The target is AriR, a two-component-system connector protein from Enterobacteriaceae. The site lies on two helical stretches and the loop between them, and the binder is an antibody Fv.

Target sequence: MQTQPIIASLSDKTLENFFSRSGEAMAEEAKLLGDVAQEMLAVGMPLTNKNLIICLIKSLDCAEGVVQADIIRKTLEIVVSHTSDDF

Starting design: VH: EVQLVESGGGLVQPGGSLRLSCAASGFTSKSYAMHWVRQAPGKGLEWVAAIASLFGGTYYADSVKGRFTISADTSKNTAYLQMNSLRAEDTAVYYCSRAEVNYGFSVWGQGTLVTVSS VL: DIQMTQSPSSLSASVGDRVTITCRASQDVDISVAWYQQKPGKAPKLLIYSADNLQSGVPSRFSGSRSGTDFTLTISSLQPEDFATYYCQQTSELPLTFGQGTKVEIK

Folding the sequences together gives this model.
């Protein structure tokens, strides 16, 4: 069972734990999250759940077909559900 | 071998426009960010703009926001900087650069000079 | 915006000297600092990334370190080819910002 290496760098261990326990069931979502996180760092955005959500929403505008869009939506739901809303 | 080559610089009047190009070759990563950094004569480095290829995000320094537009044509491996409403303070050598996985700018073009003068 | 305050603005040193250039971030940037060398008429060249990692092909006399928001570039034994201007850069958040530069002159 493999977690994308960049996901392990997130300060929020809840996401890392989720993908570790999910195994192959969420492999495409874990890969997508890793790719988005890597590009965020290349742009100069802090690696935070808030920024991941912003970038995943932008990725929907660039999605190539229904399958890719579905993977992006599922990934977004996972990140949102694991993001603190303490205000 | 990875390379970045800028072009499109030149002399322009204040209020004018130029479009810079940054042609990329030899890159193998699909997830990357292309940046523009400028250096006024005798001055330091100033970050200008970035574009992210995967999610299509564009980002600008406050000094150019609303006047400059960064874009990319992935079929040509080329990024562009459309510069409108140019001012004397935009005079600089413009470099394109790619952020590597190590979070530094490891690849730079040779730069292209933009001179804005009345 | 994160300000990178670099010092000194210039220095003169002899071949063989140990040279230290510092950069202070106005807020926490973790380890997200890079160092560049620029010679006249040339593009900047990456020396150090992530505060203390030496870029491939850069001589081992160059090193980086961090203490909180203070970052240091060290040249352990200055060589004639090290005459250049050096810049720090934070890569933690947009807008990306550079220090003002340090011109190193060889006596």
């Amino acid at each position: 069972m493999q977690t994308q290496p960049i996901i392990a760098s997130l300060s929020d261990k809840t996401l890392e734990n989720f993908f570790s326990r999910s195994g192959e069931a969420m492999a495409e979502e874990a890969k997508l999250l890793g790719d988005v996180a890597q590009e965020m760092l290349a742009v100069g955005m802090p690696l935070t759940n808030k920024n991941l959500i912003i970038c995943l929403i932008k990725s929907l505008d660039c999605a190539e077909g229904v399958v890719q869009a579905d993977i992006i939506r599922k990934t977004l739901e996972i990140v949102v559900s694991h993001t603190s809303d303490d205000f | 071998e990875v390379q970045l080559v800028e072009s499109g610089g030149g002399l322009v009047q204040p209020g004018g426009s130029l479009r810079l190009s940054c042609a990329a070759s030899g890159f193998t990563s699909k997830s990357y960010a292309m940046h523009w950094v400028r250096q006024a004569p005798g001055k330091g480095l100033e970050w200008v703009a970035a574009i992210a290829s995967l999610f299509g995000g564009t980002y600008y320094a406050d000094s150019v926001k609303g006047r400059f537009t960064i874009s990319a044509d992935t079929s040509k491996n080329t990024a562009y900087l459309q510069m409108n409403s140019l001012r004397a303070e935009d005079t600089a050598v413009y470099y394109c650069s790619r952020a590597e996985v190590n979070y530094g700018f490891s690849v730079w073009g040779q730069g292209t000079l933009v001179t804005v003068s009345s | 915006d994160i300000q990178m305050t670099q010092s000194p603005s210039s220095l003169s040193a002899s071949v063989g000297d140990r040279v230290t250039i510092t950069c202070r971030a106005s807020q926490d940037v973790d380890i997200s600092v890079a160092w560049y060398q620029q010679k006249p008429g040339k593009a900047p060249k990456l020396l150090i990334y992530s505060a203390d990692n030496l870029q491939s092909g850069v001589p081992s006399r160059f090193s980086g370190s961090r203490s909180g928001t203070d970052f240091t570039l060290t040249i352990s034994s200055l060589q004639p080819e090290d005459f250049a201007t050096y810049y720090c850069q934070q890569t933690s958040e947009l807008p990306l910002t550079f220090g003002q530069g340090t011109k190193v002159e060889i006596k």

All structures and outcomes here are computed predictions, and none has been checked by experiment. Binder residues carry H: (heavy chain) or L: (light chain) and are numbered sequentially along each chain; target residues have no prefix.

At the start, CDR-H2 surrounds Glu39 and reaches Cys55, Lys58 and Ser59. CDR-H1 meets Glu39, Ala42 and Val43, CDR-H3 lies against Leu41 and Ala42, and CDR-L3 hydrogen-bonds to the Gly44 backbone. Each variant is made from and compared with the reference, the best design so far.

## Variant 1

Q: How is binding affected by changing H:Leu54 to Trp and H:Tyr103 to Ile?

A: Negatively, the prediction says. In the reference, H:Leu54 rests against Asp35, Val36 and Glu39, and H:Tyr103 against Leu41. The variant cannot be placed reliably, so its contacts offer no explanation.

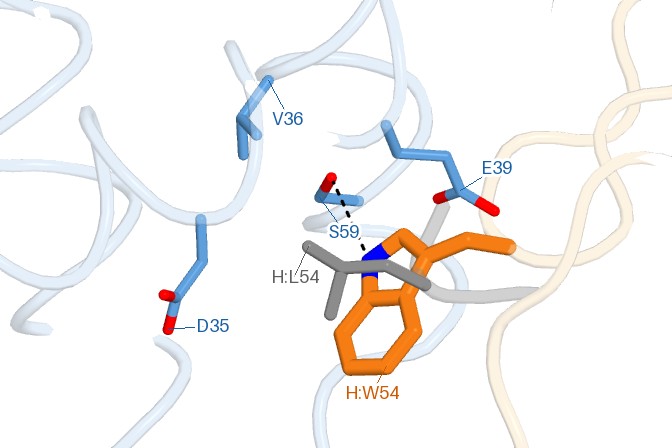
H:Leu54 to Trp near Asp35, Val36 and Glu39, with the old side chain gray, the new one orange and target residues blue. In every panel, a dashed line is a polar contact in that particular model; the text follows the consensus of the predictions, so the two can differ.

## Variant 2

Q: Does changing H:Phe55 to Arg and H:Gly57 to Ser improve recognition of the target?

A: No, predicted recognition worsens. H:Phe55 lies across Glu39, Cys55, Lys58 and Ser59, while H:Gly57 grazes Lys58. No dependable pose emerges, though a positive charge near Lys58 may be a poor substitute for the ring.

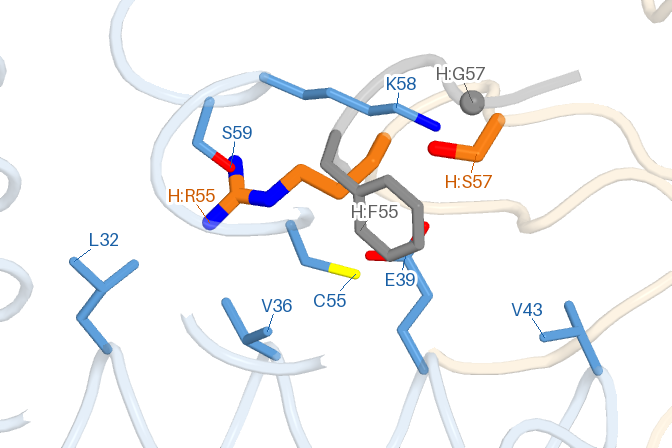
H:Phe55 to Arg and H:Gly57 to Ser, with Glu39, Cys55, Lys58 and Ser59.

## Variant 3

Q: Do H:Ser53 to Gly, H:Leu54 to Phe and L:Glu93 to Tyr reduce the binder's hold?

A: Yes, the modelled hold is reduced. Both original heavy-chain residues hydrogen-bond to Glu39, and L:Glu93 bonds backbone to backbone with Gly44. Glycine lacks serine's bonding hydroxyl, but with three changes and an uncertain pose, the cause stays open.

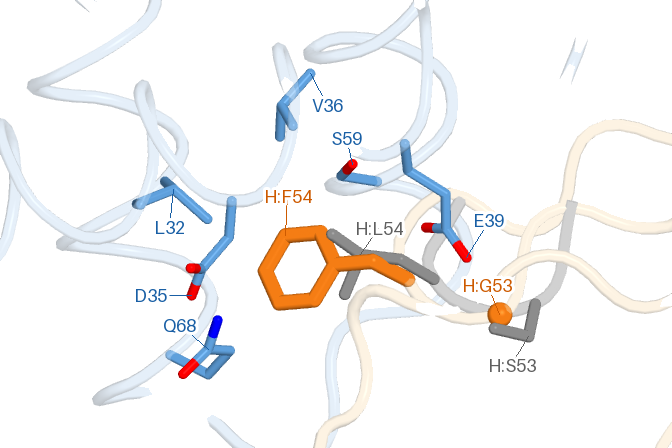
H:Leu54 to Phe and H:Ser53 to Gly, with Asp35, Val36 and Glu39.

## Variant 4

Q: Does changing L:Ser32 to Tyr and L:Leu94 to Gln help or hurt?

A: It is predicted to help, and both changes enter the reference. L:Leu94 packed against Val43 and bonded to the Gly44 backbone; glutamine instead hydrogen-bonds to the Val43 backbone. L:Tyr32 brushes Leu41, where serine had no stable contact. Meanwhile, H:Ala33 loses its packing with Val43, and H:Ala99 with Ala42. An amide may suit the exposed backbone at a helix end, although neither change is tested alone.

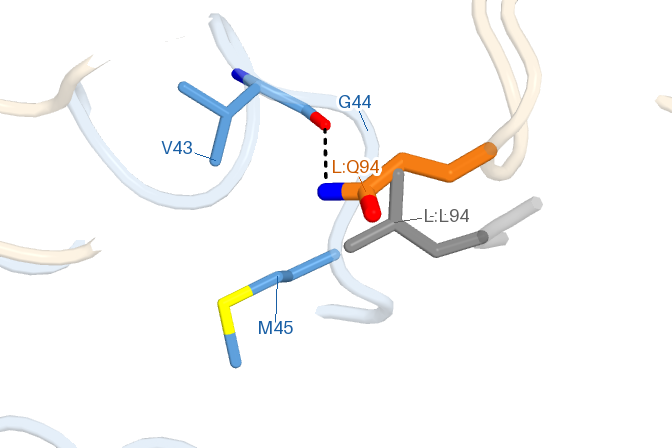
L:Leu94 to Gln beside Val43, Gly44 and Met45.

## Variant 5

Q: Will the target be bound less tightly after H:Phe55 to Tyr and L:Thr91 to Ser?

A: No, about equally tightly in the model, so the reference stays. Tyrosine keeps the ring's contacts with Glu39, Met40, Cys55, Lys58 and Ser59, dropping only Met45. L:Ser91 skims Leu41 and Gly44 as threonine did, consistent with two conservative changes.

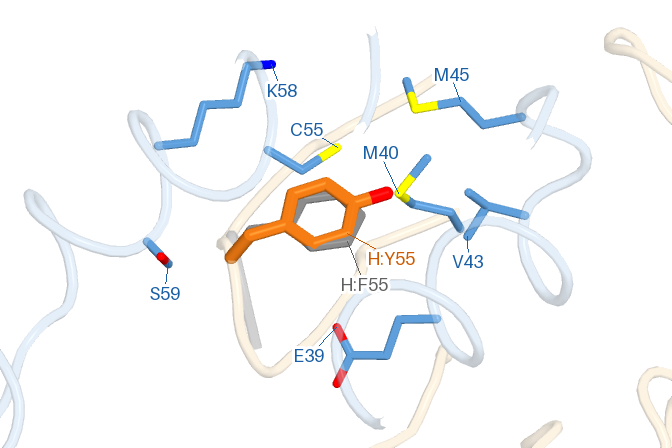
H:Phe55 to Tyr among Glu39, Met40, Met45, Cys55 and Lys58.

## Variant 6

Q: How is binding affected by H:Ser53 to Lys and H:Leu54 to Asn?

A: Hardly at all, by prediction, and neither is kept. Both positions give up hydrogen bonds to Glu39, as do H:Ser31 and H:Tyr32, and leucine's packing against Asp35 and Val36 disappears. H:Phe55 gains a backbone bond to Glu39, but the contacts do not explain why so many losses are tolerated.

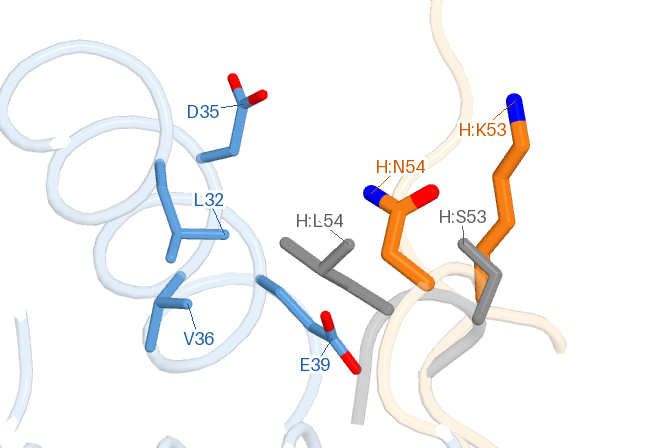
H:Leu54 to Asn and H:Ser53 to Lys, with Asp35, Val36 and Glu39.

## Variant 7

Q: Do H:Phe55 to Asn and H:Tyr59 to Met confer improved recognition?

A: No, computed recognition worsens sharply. H:Phe55 spans both helical stretches, and H:Tyr59 covers Val43 and Met45. There is no trustworthy pose for the variant, but removing both rings plausibly costs much of this nonpolar packing.

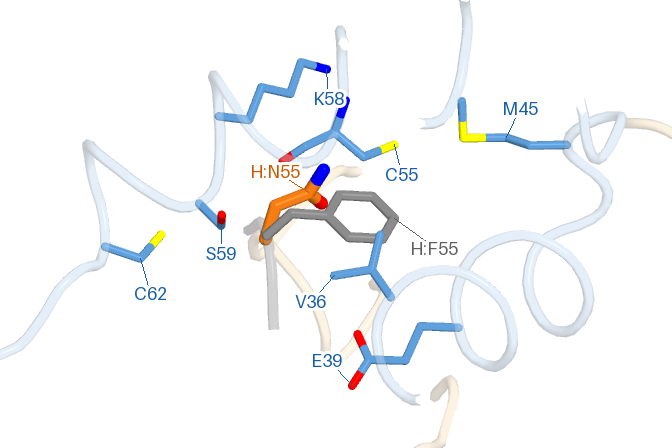
H:Phe55 to Asn, laid onto the reference pose, with Glu39, Met45, Cys55 and Lys58.

## Variant 8

Q: Does changing H:Ser53 to Lys and H:Tyr59 to Ser loosen the hold on the target?

A: Yes, the hold is expected to loosen. H:Lys53 keeps the backbone bond to Glu39 but loses the side-chain one. H:Ser59 no longer reaches Val43 or Met45. Since the same lysine is tolerated in variant 6, the missing tyrosine is the likelier cause.

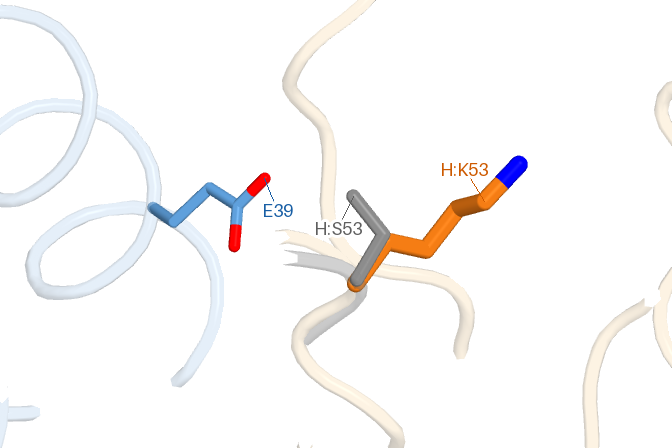
H:Ser53 to Lys beside Glu39.

## Variant 9

Q: Do H:Ala52 to Lys, H:Tyr103 to Ser and L:Leu96 to Gln help or hurt?

A: They hurt badly in the prediction. In the reference, H:Ala52 lightly touches Glu39 and Val43, L:Leu96 skims Ala42 through Gly44, and H:Tyr103 has no persistent contact. Lysine may be too long for alanine's space, but no reliable pose is available to confirm that.

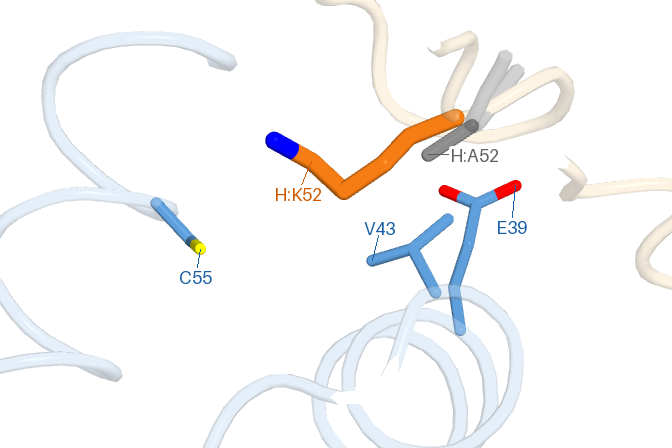
H:Ala52 to Lys, with Glu39, Val43 and Cys55.

## Variant 10

Q: Will the target be bound less tightly after H:Phe55 to Ser and H:Ala99 to Glu?

A: Yes, less tightly, as modelled. H:Ser55 makes a backbone bond to Glu39 but packs only against Lys58, and H:Ser31 and H:Tyr32 lose their bonds to Glu39. H:Glu99 meets Ala42 more fully than alanine did, apparently without making up for the lost ring.

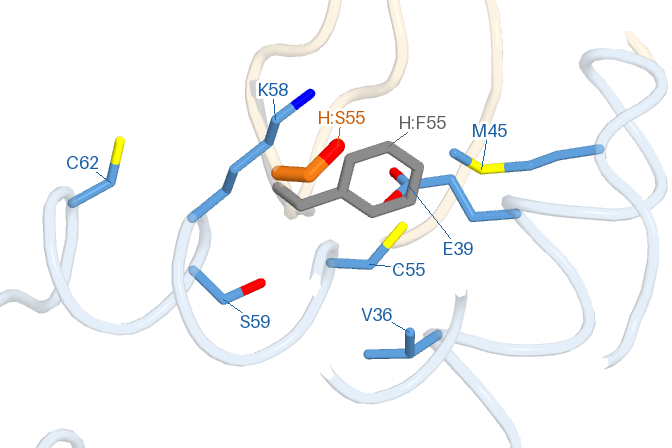
H:Phe55 to Ser, with Glu39, Met45, Cys55 and Lys58.

## Variant 11

Q: How is binding affected by H:Phe55 to Leu and L:Glu93 to Lys?

A: Negatively, according to the model. H:Leu55 contacts Val36, Glu39, Met40 and Cys55 but gives up Met45, Lys58 and Ser59. L:Lys93 grazes Gly44 as glutamate did, and L:Tyr32 gains packing against Leu41. This suggests that hydrophobicity alone cannot replace a broad aromatic ring.

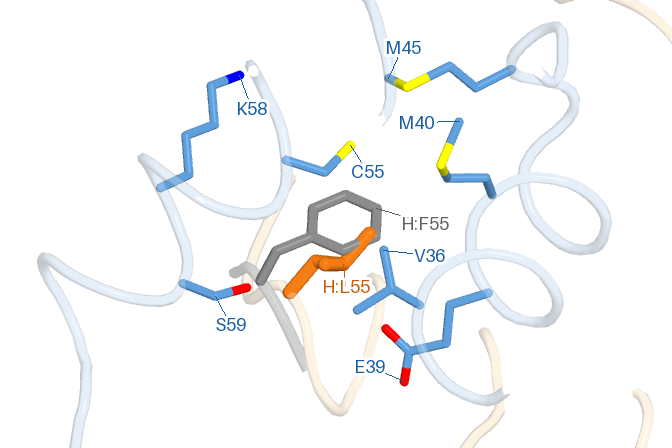
H:Phe55 to Leu among Val36, Glu39, Met40, Cys55 and Lys58.

## Variant 12

Q: Does changing H:Ser31 to Thr and H:Ala52 to Tyr improve recognition?

A: No, predicted recognition becomes much worse. H:Ser31 hydrogen-bonds to Glu39 in the reference, with H:Ala52 close to Glu39 and Val43. The variant's placement is uncertain, but threonine retains a hydroxyl, so crowding by tyrosine seems the more probable problem.

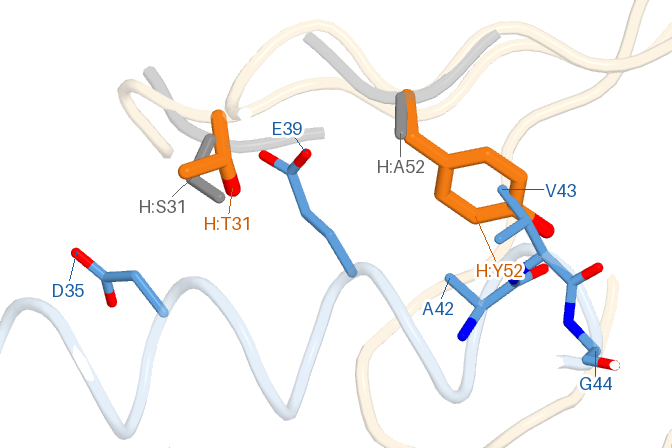
H:Ser31 to Thr and H:Ala52 to Tyr, laid onto the reference pose, with Asp35, Glu39 and Val43.

## Variant 13

Q: Do H:Gly56 to Ser and L:Gln94 to Leu reduce the binder's hold?

A: Yes, the computed hold is greatly reduced. L:Leu94 packs against Val43 but cannot make glutamine's side-chain bond to its backbone. H:Ser56 loses glycine's faint contact with Cys62. This supports a role for the amide, though replacing glycine could also strain the CDR-H2 turn.

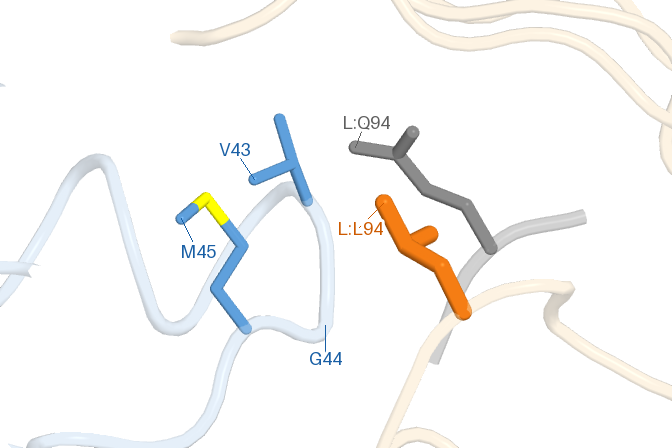
L:Gln94 to Leu beside Val43, Gly44 and Met45.

## Variant 14

Q: Does changing H:Ala52 to Leu and H:Leu54 to Pro help or hurt?

A: It is predicted to hurt a great deal. H:Leu52 presses on Val43, which alanine only brushed. Proline lacks a backbone NH, and H:Pro54 loses the bond to Glu39 along with packing against Asp35 and Val36. The binder shifts, breaking the H:Tyr32 bond to Glu39 and the contacts of H:Ala33 and H:His35 with Ala42. Either change could be responsible.

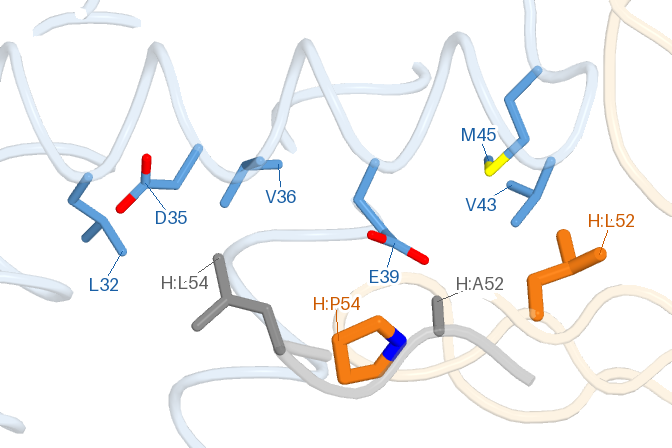
H:Leu54 to Pro and H:Ala52 to Leu, with Asp35, Val36, Glu39 and Val43.

## Variant 15

Q: Will the target be bound less tightly after H:Phe55 to Tyr and H:Val101 to Gly?

A: No, more tightly by prediction, and both changes join the reference. Tyrosine again keeps the ring's contacts except Met45. H:Gly101 only skims Gln38, Leu41 and Ala42, whereas valine packed against the first two. However, H:Asn102 now rests on Leu41, and H:Ser31 meets Gln38 and switches its hydrogen bond from Glu39 to Asp35. As tyrosine brings no evident gain in variant 5, removing valine may be what helps, by letting neighboring residues settle.

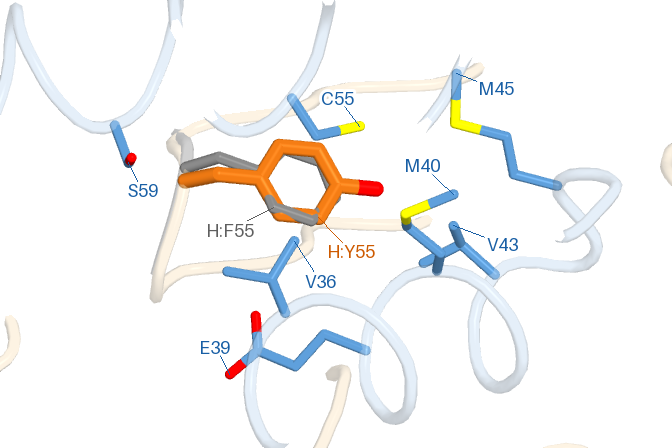
H:Phe55 to Tyr among Val36, Glu39, Met40, Cys55 and Ser59.

## Variant 16

Q: How is binding affected by L:Thr91 to Ser and L:Gln94 to Pro?

A: Very negatively, in the model. L:Gln94 packs against and hydrogen-bonds to both Val43 and Gly44; proline merely grazes them. The light contact at L:91 moves from Leu41 to Gly44 and Met45. H:Ser31 also loses Asp35 and Gln38, and H:Ala50 loses Val43. Serine is tolerated in variant 5, which points to proline, a residue unable to donate hydrogen bonds.

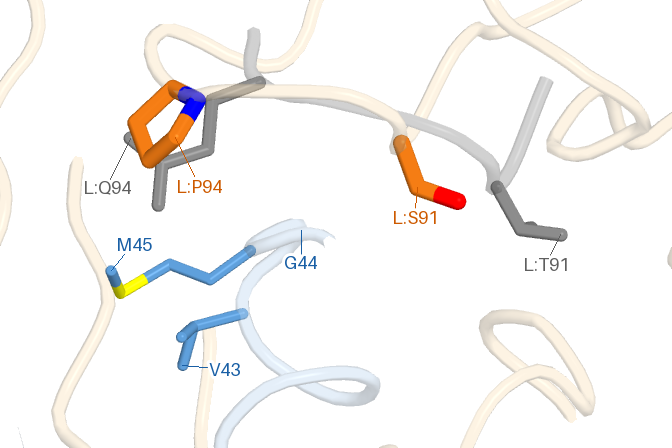
L:Gln94 to Pro and L:Thr91 to Ser, with Val43, Gly44 and Met45.

## Variant 17

Q: Do H:Ser53 to Thr, H:Gly101 to Thr and H:Ser106 to Asp confer improved recognition?

A: Yes, predicted recognition improves, and all three are carried forward. In the reference, H:Ser53 bonds to Glu39 only through its backbone; threonine adds a side-chain bond. H:Thr101 touches Gln38, Leu41 and Ala42 as lightly as glycine, and neither residue at H:106 makes a lasting contact. H:Tyr55 gains a backbone bond to Glu39 and H:Tyr59 packs against Met45, while H:Ser31 loses Asp35 and Gln38 and H:Leu54 stops packing against Glu39. Fuller hydrogen bonding of the carboxylate may explain the gain, but no change is isolated.

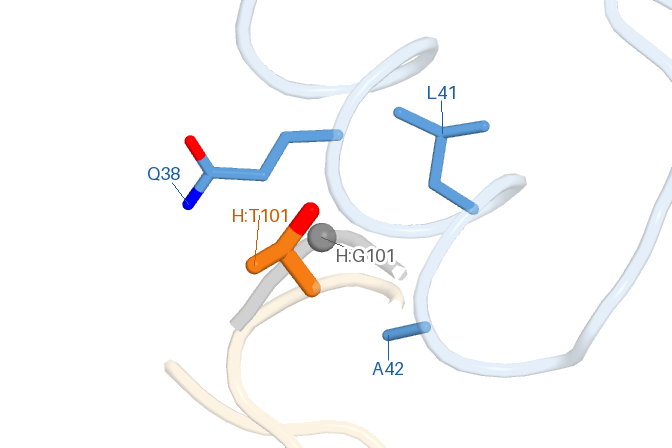
H:Gly101 to Thr beside Gln38, Leu41 and Ala42.

## Variant 18

Q: Does changing H:Ala99 to Phe and L:Gln94 to His weaken the hold on the target?

A: Yes, the expected hold is far weaker. H:Phe99 lies against Val43, whereas alanine met Ala42. L:His94 keeps glutamine's contacts with Val43 but loses Gly44. The binder moves, and H:Thr101 replaces H:Asn102 against Leu41 while H:Ala50 leaves Val43. The bulky phenylalanine may force this shift, though histidine could contribute.

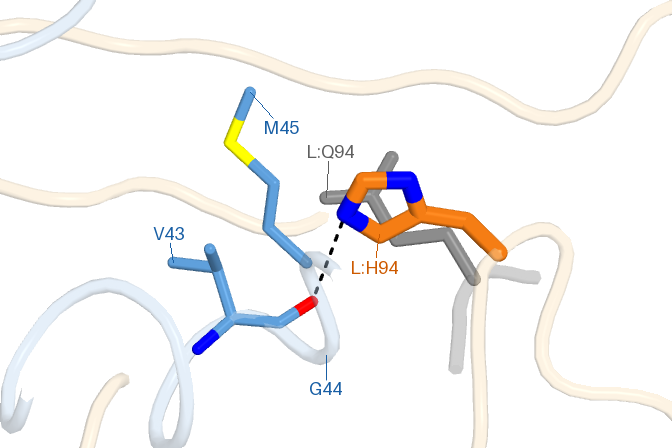
L:Gln94 to His beside Val43, Gly44 and Met45.

## The resulting design

Variant 17 is the best overall and is predicted to bind far better than the start. It carries L:Ser32 to Tyr, L:Leu94 to Gln, H:Ser53 to Thr, H:Phe55 to Tyr, H:Val101 to Thr and H:Ser106 to Asp. Confidence in its modelled interface is moderate.

Final design: VH: EVQLVESGGGLVQPGGSLRLSCAASGFTSKSYAMHWVRQAPGKGLEWVAAIATLYGGTYYADSVKGRFTISADTSKNTAYLQMNSLRAEDTAVYYCSRAETNYGFDVWGQGTLVTVSS VL: DIQMTQSPSSLSASVGDRVTITCRASQDVDIYVAWYQQKPGKAPKLLIYSADNLQSGVPSRFSGSRSGTDFTLTISSLQPEDFATYYCQQTSEQPLTFGQGTKVEIK

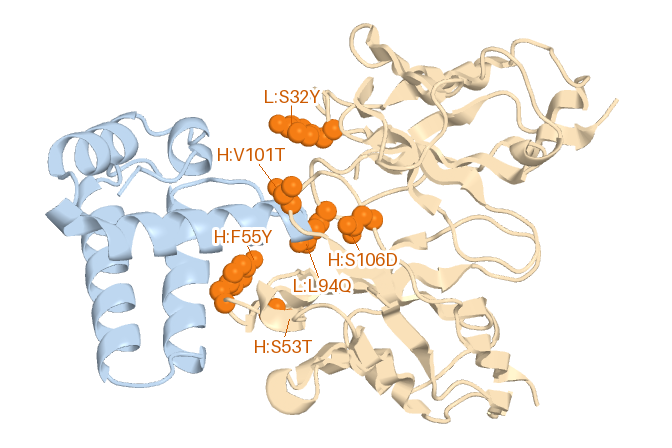
The whole final complex, with the target pale blue, the binder pale orange and side chains that differ from the start as orange spheres.

## What AriR wants from a binder

The predictions favor a CDR-H2 that offers Glu39 backbone hydrogen bonds from H:53 through H:55, plus a small hydroxyl side chain at H:53, although variant 6 shows some latitude here. They also favor aromatic rings: Phe or Tyr at H:55 to span the two helical stretches, and Tyr at H:59 to cover Val43 and Met45.

Where the helix ends, the preferred residue at L:94 is Gln, bonding to the backbones of Val43 and Gly44. H:His35, never varied, bonds to the Ala42 backbone. Nearby, the better designs have Gly or Thr in light contact at H:101, with H:Asn102 against Leu41.

The predictions argue against large side chains in place of H:Ala52 or H:Ala99, proline at H:54 or L:94, and loss of either CDR-H2 ring. Because every variant combines changes, these preferences remain inferences, strongest where several substitutions agree, as at H:52, H:55 and L:94.